# Shaping a nanobody against a HicB family antitoxin

The target was a HicB family antitoxin from a bacterial toxin-antitoxin system: MKNYFEYKGYIGTVEFSAEDKIFFGKIQGINDLVTFEGSSVDELEKSFQESVLDYLDTCVSLNKAPEKVFKGSFNVRISKELHQKTALLAFKKGLNLNDIVKEALNYIVKHEEVLG

The starting binder was a nanobody: AVQLQASGGGFVQPGGSLRLSCAASGFTKSIKIMGWFRQAPGKEREFVSAIFWSIGITYYADSVKGRFTISRDNSKNTVYLQMNSLRAEDTATYYCAALTSNTFSEEALAKAEYWGQGTQVTVSS

This is the structural model for those sequences.
């Protein structure tokens, strides 16, 4: 079950505005604020897709590269114990630490039940 | 075309309040975002605040956060800037701007096609 929209590599999440009596959303993971709205799922999805295209067009007109939501790198903070255990496992397997982390993340994505 | 008319400026003592208005006319259905900039003599124009027209999402420059409130009245095609706890450094000509894009960044709004003529705010004892 998805609780978000996806289009051209962008993610849109949805909220409800009681004041305006409308559903709305924002594109996640970029610094610019891009919104969309609608009173039905179909309207909301259409508005999301149009907002992504509008964002891309705006970037062109500003001579600015569109931000990518998923860059393939990020920072994590882990315990000293987990860091040591993971590094030793990498050494034992002839891998680097990054390889171990990639495998762990890939496993979790394919086995969501581990998260509950 | 869209035409913007800013008003509500004036003289006020430090700590005082003013409310600016920006009325839009013409092809107002194309407006997606409205906002305010200000420019003091000899300084670059700086972003103050913005609001999304349909859904009322707001954004503020750090220098005015907590003191200024932007709002809109869609039935009057008007955006307001309530300025409280005014300081001498808020003295500037305040300009409203309108975007036809749903994408907000300070850079996008600064290059908006539609601008009002400005209204003077002077904060002095």
């Amino acid at each position: 079950m998805k609780n978000y929209f996806e289009y051209k590599g962008y993610i849109g999440t949805v909220e409800f505005s009681a004041e305006d009596k409308i559903f709305f959303g924002k594109i996640q993971g970029i610094n610019d604020l891009v919104t969309f709205e609608g009173s039905s799922v179909d309207e909301l999805e259409k508005s999301f897709q149009e907002s992504v295209l509008d964002y891309l067009d705006t970037c062109v007109s500003l001579n600015k590269a569109p931000e990518k939501v998923f860059k393939g790198s990020f920072n994590v903070r882990i315990s000293k114990e987990l860091h040591q255990k993971t590094a030793l496992l990498a050494f034992k397997k002839g891998l680097n630490l990054n390889d171990i982390v990639k495998e762990a993340l890939n496993y979790i994505v394919k086995h969501e039940e581990v998260l509950g | 075309a869209v035409q913007l008319q800013a008003s509500g400026g004036g003289f006020v003592q430090p700590g005082g309040s003013l409310r600016l208005s920006c009325a839009a006319s013409g092809f107002t259905k194309s407006i997606k975002i409205m906002g305010w900039f200000r420019q003091a003599p000899g300084k670059e124009r700086e972003f103050v605040s913005a609001i999304f027209w349909s859904i009322g999402i707001t954004y503020y420059a750090d220098s005015v956060k907590g003191r200024f409130t932007i709002s809109r009245d869609n039935s009057k095609n008007t955006v307001y800037l309530q300025m409280n706890s005014l300081r001498a450094e808020d003295t500037a000509t305040y300009y409203c701007a309108a975007l036809t894009s749903n994408t907000f960044s300070e850079e996008a709004l600064a290059k908006a096609e539609y601008w009002g003529q400005g209204t003077q705010v002077t904060v002095s004892s």

The site spanned target strands bearing Phe24, Thr35 and Glu37, a loop from Asp32 to Val34, and a helical stretch bearing Asp54, Tyr55, Thr58 and Leu62. The binder's CDR2 loop lay mainly against the strands, while CDR3 met the loop and helix. Numbering is sequential along each chain and follows no antibody scheme.

All structures and changes in binding were computed rather than measured. Each trial mutated the best design so far, called the template.

## The strands and the helix

Trial 1 combined F52P in CDR2 with A108L in CDR3 and ranked worse. Binder Phe52 had rested on target Leu33 and Thr35, while Ala108 had only grazed the helix. The mutant could not be placed reliably on the target. Proline may have distorted CDR2, but neither mutation was tested alone.

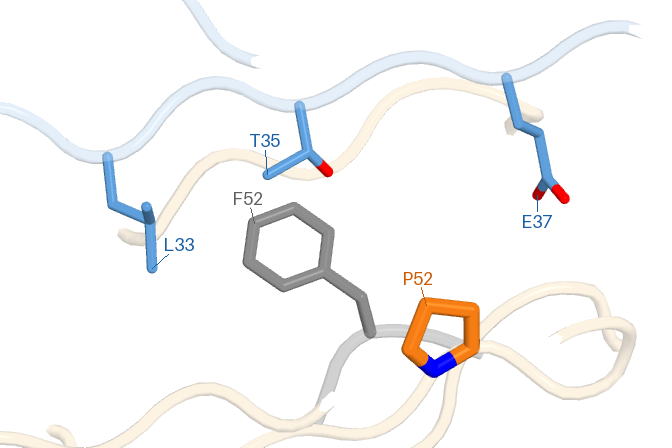
F52P beside target Leu33, Thr35 and Glu37, with the old side chain in gray, the new one in orange and target residues in blue. In every panel, a dashed line is a polar contact in that particular model; the discussion ignores those that don't recur across predictions.

In trial 2, the CDR3 mutation S101R was predicted to strengthen binding and entered the template. Serine had hydrogen-bonded to target Asp54 and Thr58. Arginine still bonded to both, formed a salt bridge with Asp54 and reached target Asp57. A long, positive side chain probably suited this acidic helix face.

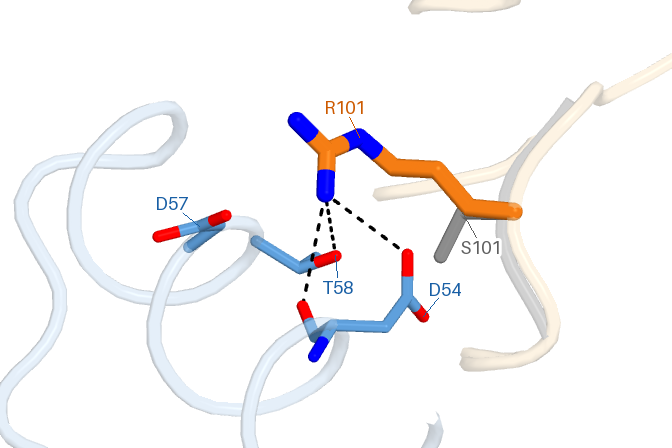
S101R beside target Asp54, Asp57 and Thr58.

Trial 3 placed S54Y in CDR2 and ranked worse. Tyrosine touched target Glu37 but lost serine's hydrogen bond to it. Although binder Lys32 gained a salt bridge to that glutamate, CDR3 lost contacts with target Asp32 and Leu33, suggesting that the bulky ring shifted the binder.

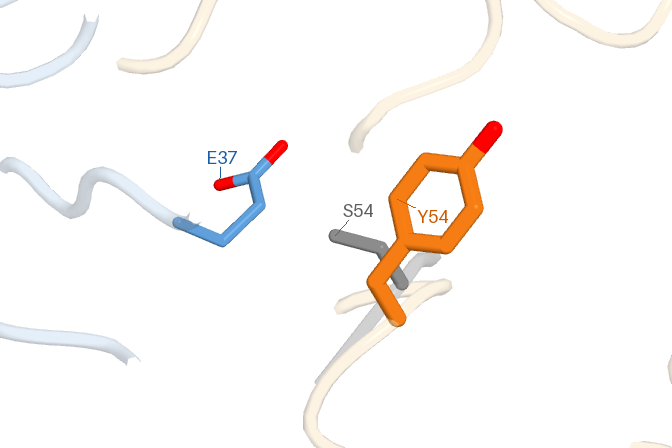
S54Y beside target Glu37.

Trial 4 paired F52I with the reversion R101S, and predicted binding weakened. No dependable model of the complex emerged. Giving up arginine's salt bridge to target Asp54 probably contributed, although the effect of isoleucine could not be separated.

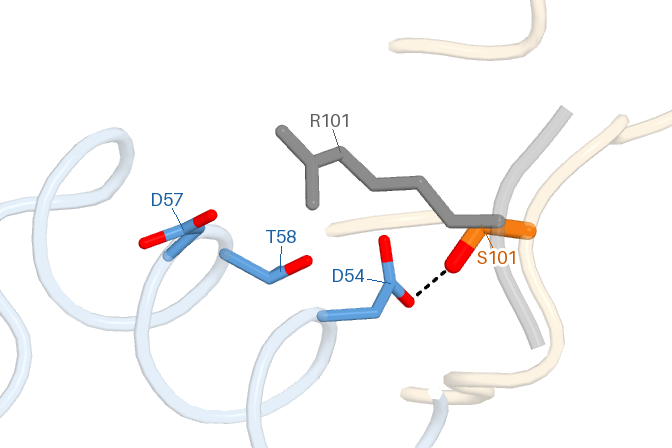
R101S beside target Asp54, Asp57 and Thr58.

F52T alone, in trial 5, ranked worse. The binder's placement was again uncertain, so the new contacts were unknown. Small, polar threonine may have been a poor substitute for the hydrophobic ring against target Leu33 and Thr35.

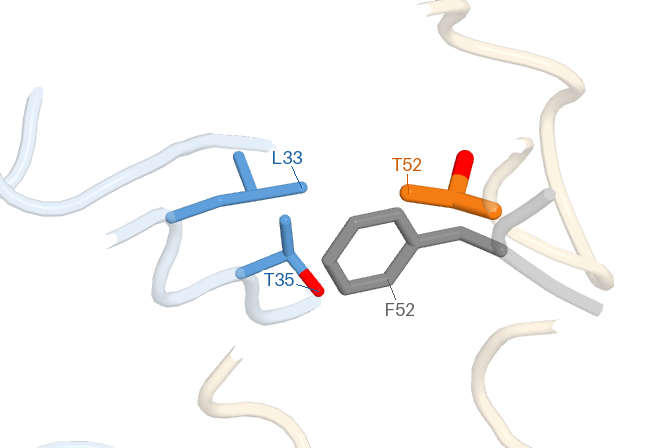
F52T beside target Leu33 and Thr35.

## CDR3 between the loop and the helix

Trial 6 introduced T103F, which was predicted to weaken binding. Threonine had nestled among target Asp32, Val34, Tyr55 and Thr58, hydrogen-bonding to target Asp54 through both side chain and backbone. Phenylalanine kept those neighbours but lost the bonds, and its ring may have been too large for the space.

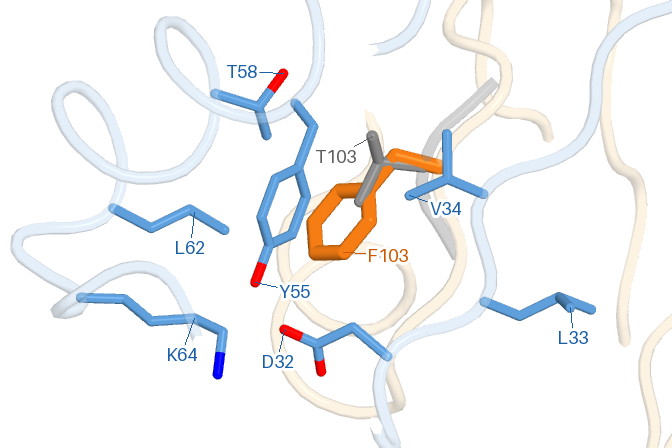
T103F among target Asp32, Val34, Tyr55 and Thr58.

In trial 7, F104L and K111A together ranked better, and both were carried forward. Leucine preserved phenylalanine's contact and backbone hydrogen bond with target Leu33, while alanine largely gave up lysine's contact with target Leu62. Binder Glu107 gained a salt bridge to target Lys64 but approached the like-charged target Asp32, and binder Thr103 lost its bonds to target Asp54. These mixed changes did not clearly explain the gain.

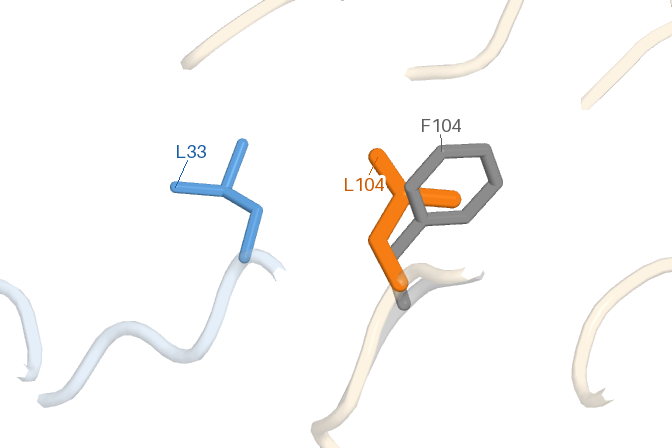
F104L beside target Leu33.

Trial 8 repeated T103F on the new template and ranked far worse. Threonine had contacted target Asp32, Val34 and Tyr55, whereas the mutant found no convincing bound arrangement. Because the bonds to target Asp54 were already absent, crowding seemed the likelier cause.

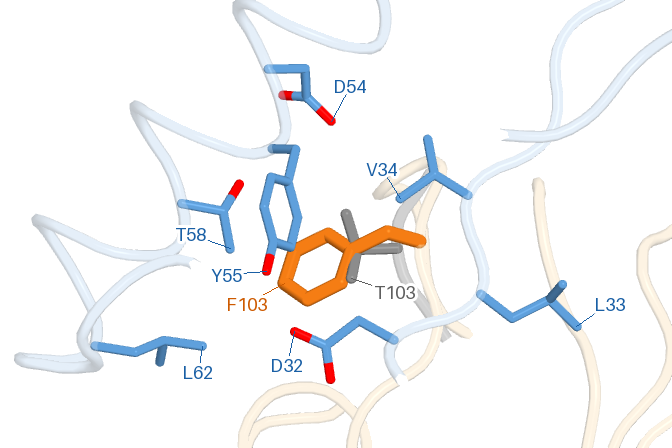
T103F among target Asp32, Val34, Asp54 and Tyr55.

With R101Y, trial 9 was predicted to weaken binding. Arginine's salt bridges to target Asp54 and Asp57 gave way to tyrosine contacts with target Thr58 and Leu62. The binder's framework Arg72 also lost its bridge to target Asp20. As the comparison with serine had suggested, position 101 appeared to benefit from positive charge.

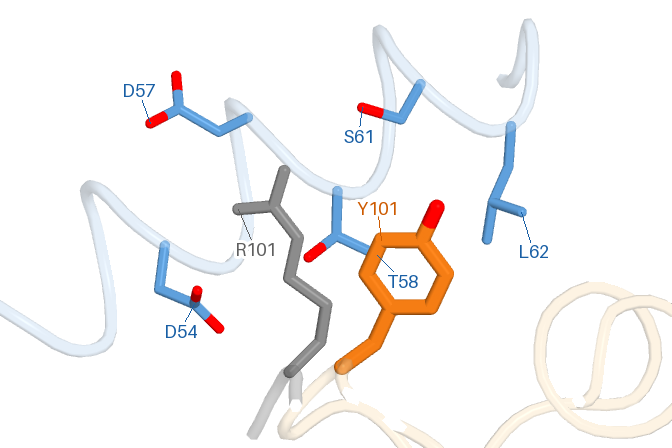
R101Y beside target Asp54, Asp57, Thr58 and Leu62.

Trial 10 tested N102R, which ranked better and joined the template. Asparagine had hydrogen-bonded to the backbone of target Thr35. Arginine instead reached along the target helix, bonding to Ser47, forming a salt bridge with Glu50 and lying against Ser51 and Asp54. Its backbone bond to target Asp54 persisted. Added reach and complementary charge plausibly accounted for the gain.

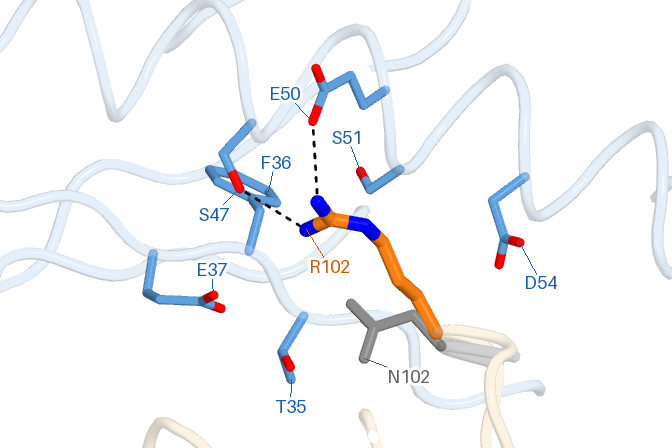
N102R beside target Thr35, Ser47, Glu50, Ser51 and Asp54.

## The flanks and centre of the interface

Trial 11 combined I57L in CDR2 with E107L in CDR3 and ranked worse. Isoleucine had leaned on target Phe24 and Lys26, whereas its replacement only brushed target Lys26 and Thr35. Binder Leu107 met target Leu62 more closely than glutamate had, perhaps too little to offset the looser fit on the strands.

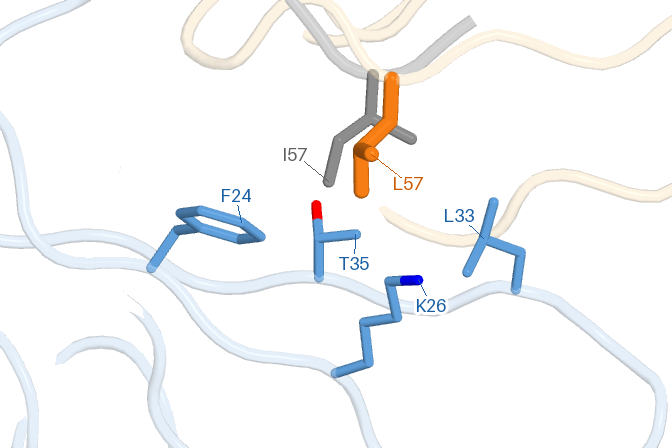
I57L beside target Phe24, Lys26 and Thr35.

In trial 12, T103F was made alongside the template's Arg102, and predicted binding weakened greatly. The ring touched target Tyr55 and Thr58 but lost threonine's contacts with target Asp32 and Val34. Binder Arg102 also moved from target Glu50 and Ser51 toward target Glu37, consistent with bulk at 103 disturbing its surroundings.

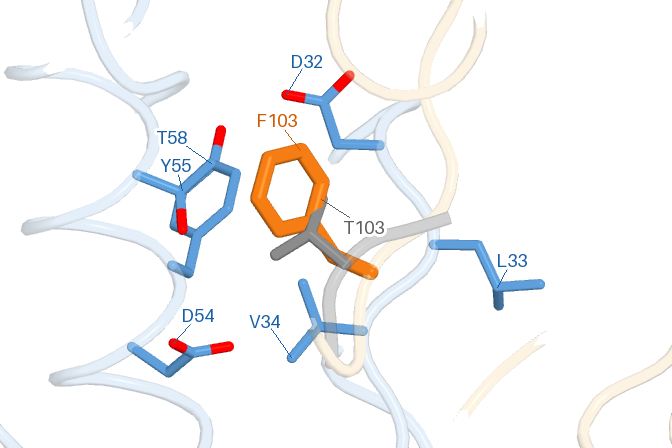
T103F among target Asp32, Val34, Tyr55 and Thr58.

S105N in CDR3 left the ranking essentially unchanged in trial 13 and was not retained. Serine had scarcely reached target Asp32, while asparagine lay against it and formed a hydrogen bond. Such a bond may gain little when it replaces bonds to water.

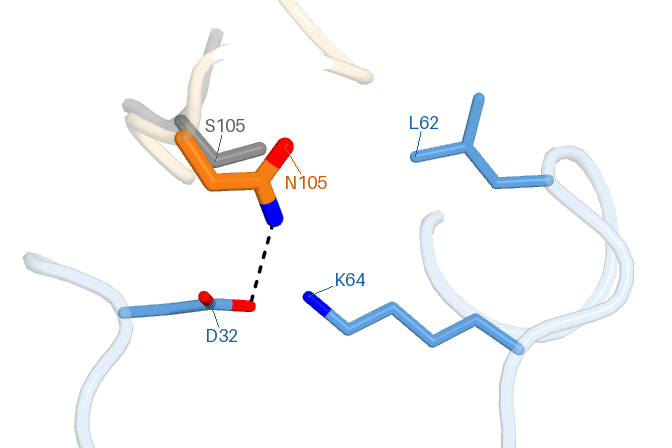
S105N near target Asp32, Leu62 and Lys64.

Trial 14 joined R102A with A111I and ranked worse. Alanine kept the backbone bond to target Asp54 but lost arginine's side-chain interactions, including those with target Ser47 and Glu50. Isoleucine made closer contact with target Leu62. The loss of arginine probably dominated, though the pairing left this unproven.

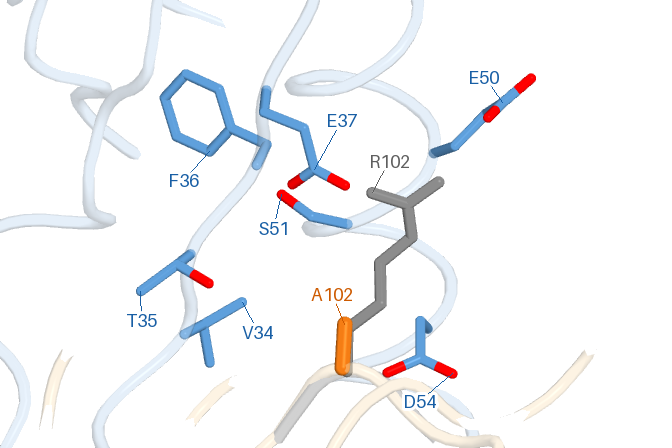
R102A beside target Glu50, Ser51 and Asp54.

## Around target Leu33 and Thr35

In trial 15, the CDR2 mutations F52L and I57V were predicted to weaken binding. Leucine retained contact with target Thr35 but not Leu33. Valine lost isoleucine's hold on target Phe24 and Lys26 and found no stable partner. As in trial 11, reduced coverage of the strands was a plausible cost.

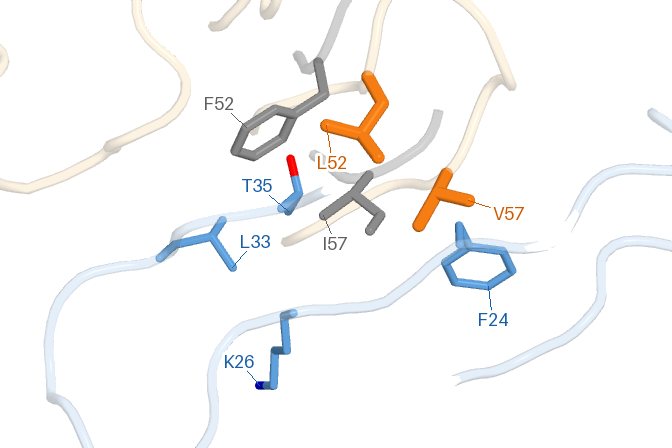
F52L and I57V beside target Phe24, Lys26, Leu33 and Thr35.

Trial 16 paired F52V with S54A, ranked better and supplied the new template. Valine touched target Thr35 but gave up Leu33, and alanine kept serine's contact with target Glu37. Binder Arg102 switched its salt bridge from target Glu50 to Glu37 and bonded to the backbone of target Thr35. It had gained the same partners in trial 15, so these contacts alone did not explain the improvement, and neither mutation could be credited separately.

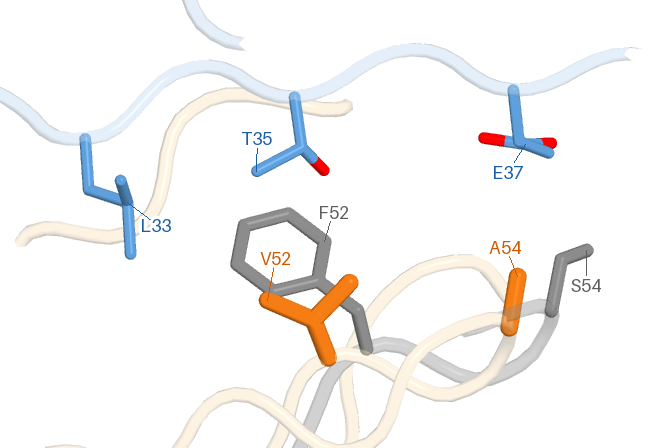
F52V and S54A beside target Leu33, Thr35 and Glu37.

L104M with E107D, in trial 17, left predicted binding about the same, and the template stood. Methionine reproduced leucine's contact and backbone bond with target Leu33, while the shorter aspartate nearly lost glutamate's contact with target Leu62. These CDR3 positions seemed tolerant of conservative changes.

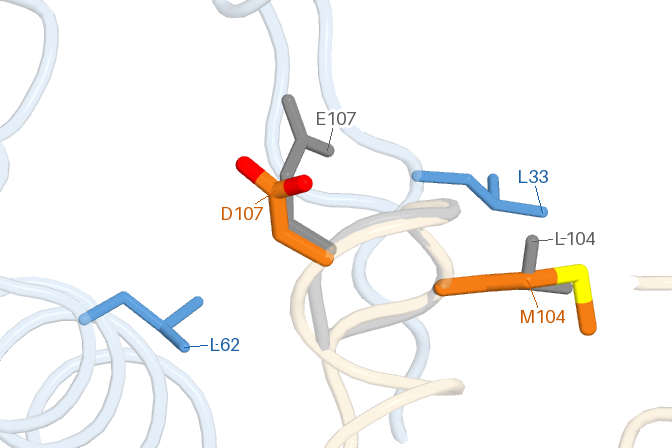
L104M and E107D beside target Leu33 and Leu62.

## The whole interface

The best design came from trial 16 and carried F52V, S54A, S101R, N102R, F104L and K111A. It ranked far better than the starting nanobody, and its interface was predicted with moderate confidence.

Its sequence was: AVQLQASGGGFVQPGGSLRLSCAASGFTKSIKIMGWFRQAPGKEREFVSAIVWAIGITYYADSVKGRFTISRDNSKNTVYLQMNSLRAEDTATYYCAALTRRTLSEEALAAAEYWGQGTQVTVSS

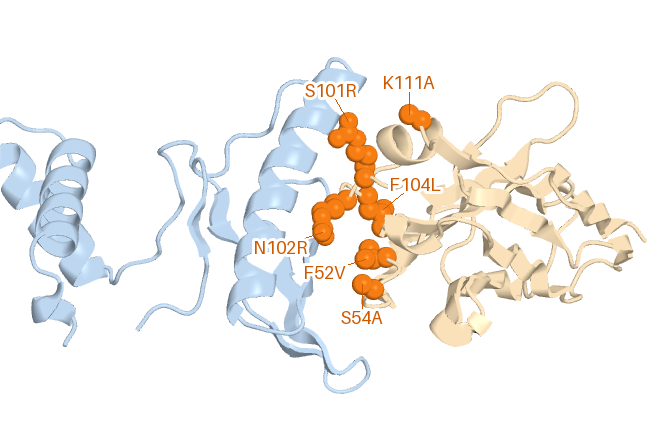
The final complex, with the target in pale blue, the binder in pale orange and side chains that differ from the start as orange spheres.

The predictions favored arginine at binder positions 101 and 102, where long, positive side chains met the target's acidic surface around Asp54, Asp57 and Glu37. They favored compact threonine at 103, between the target's loop and helix, and accepted leucine or methionine at 104, whose backbone bonded to target Leu33. In CDR2, the preferred combination was small, nonpolar Val52 and Ala54, with Ile55 and Ile57 covering target Phe24. Framework Arg72, never mutated, added a salt bridge to target Asp20.

The changes to avoid, by the same predictions, were phenylalanine at binder position 103 above all, tyrosine at 54 or 101, and threonine at 52. Removing Arg102, replacing Ile57, or putting proline, isoleucine or leucine at 52 also looked unfavorable, although that evidence came only from paired mutations.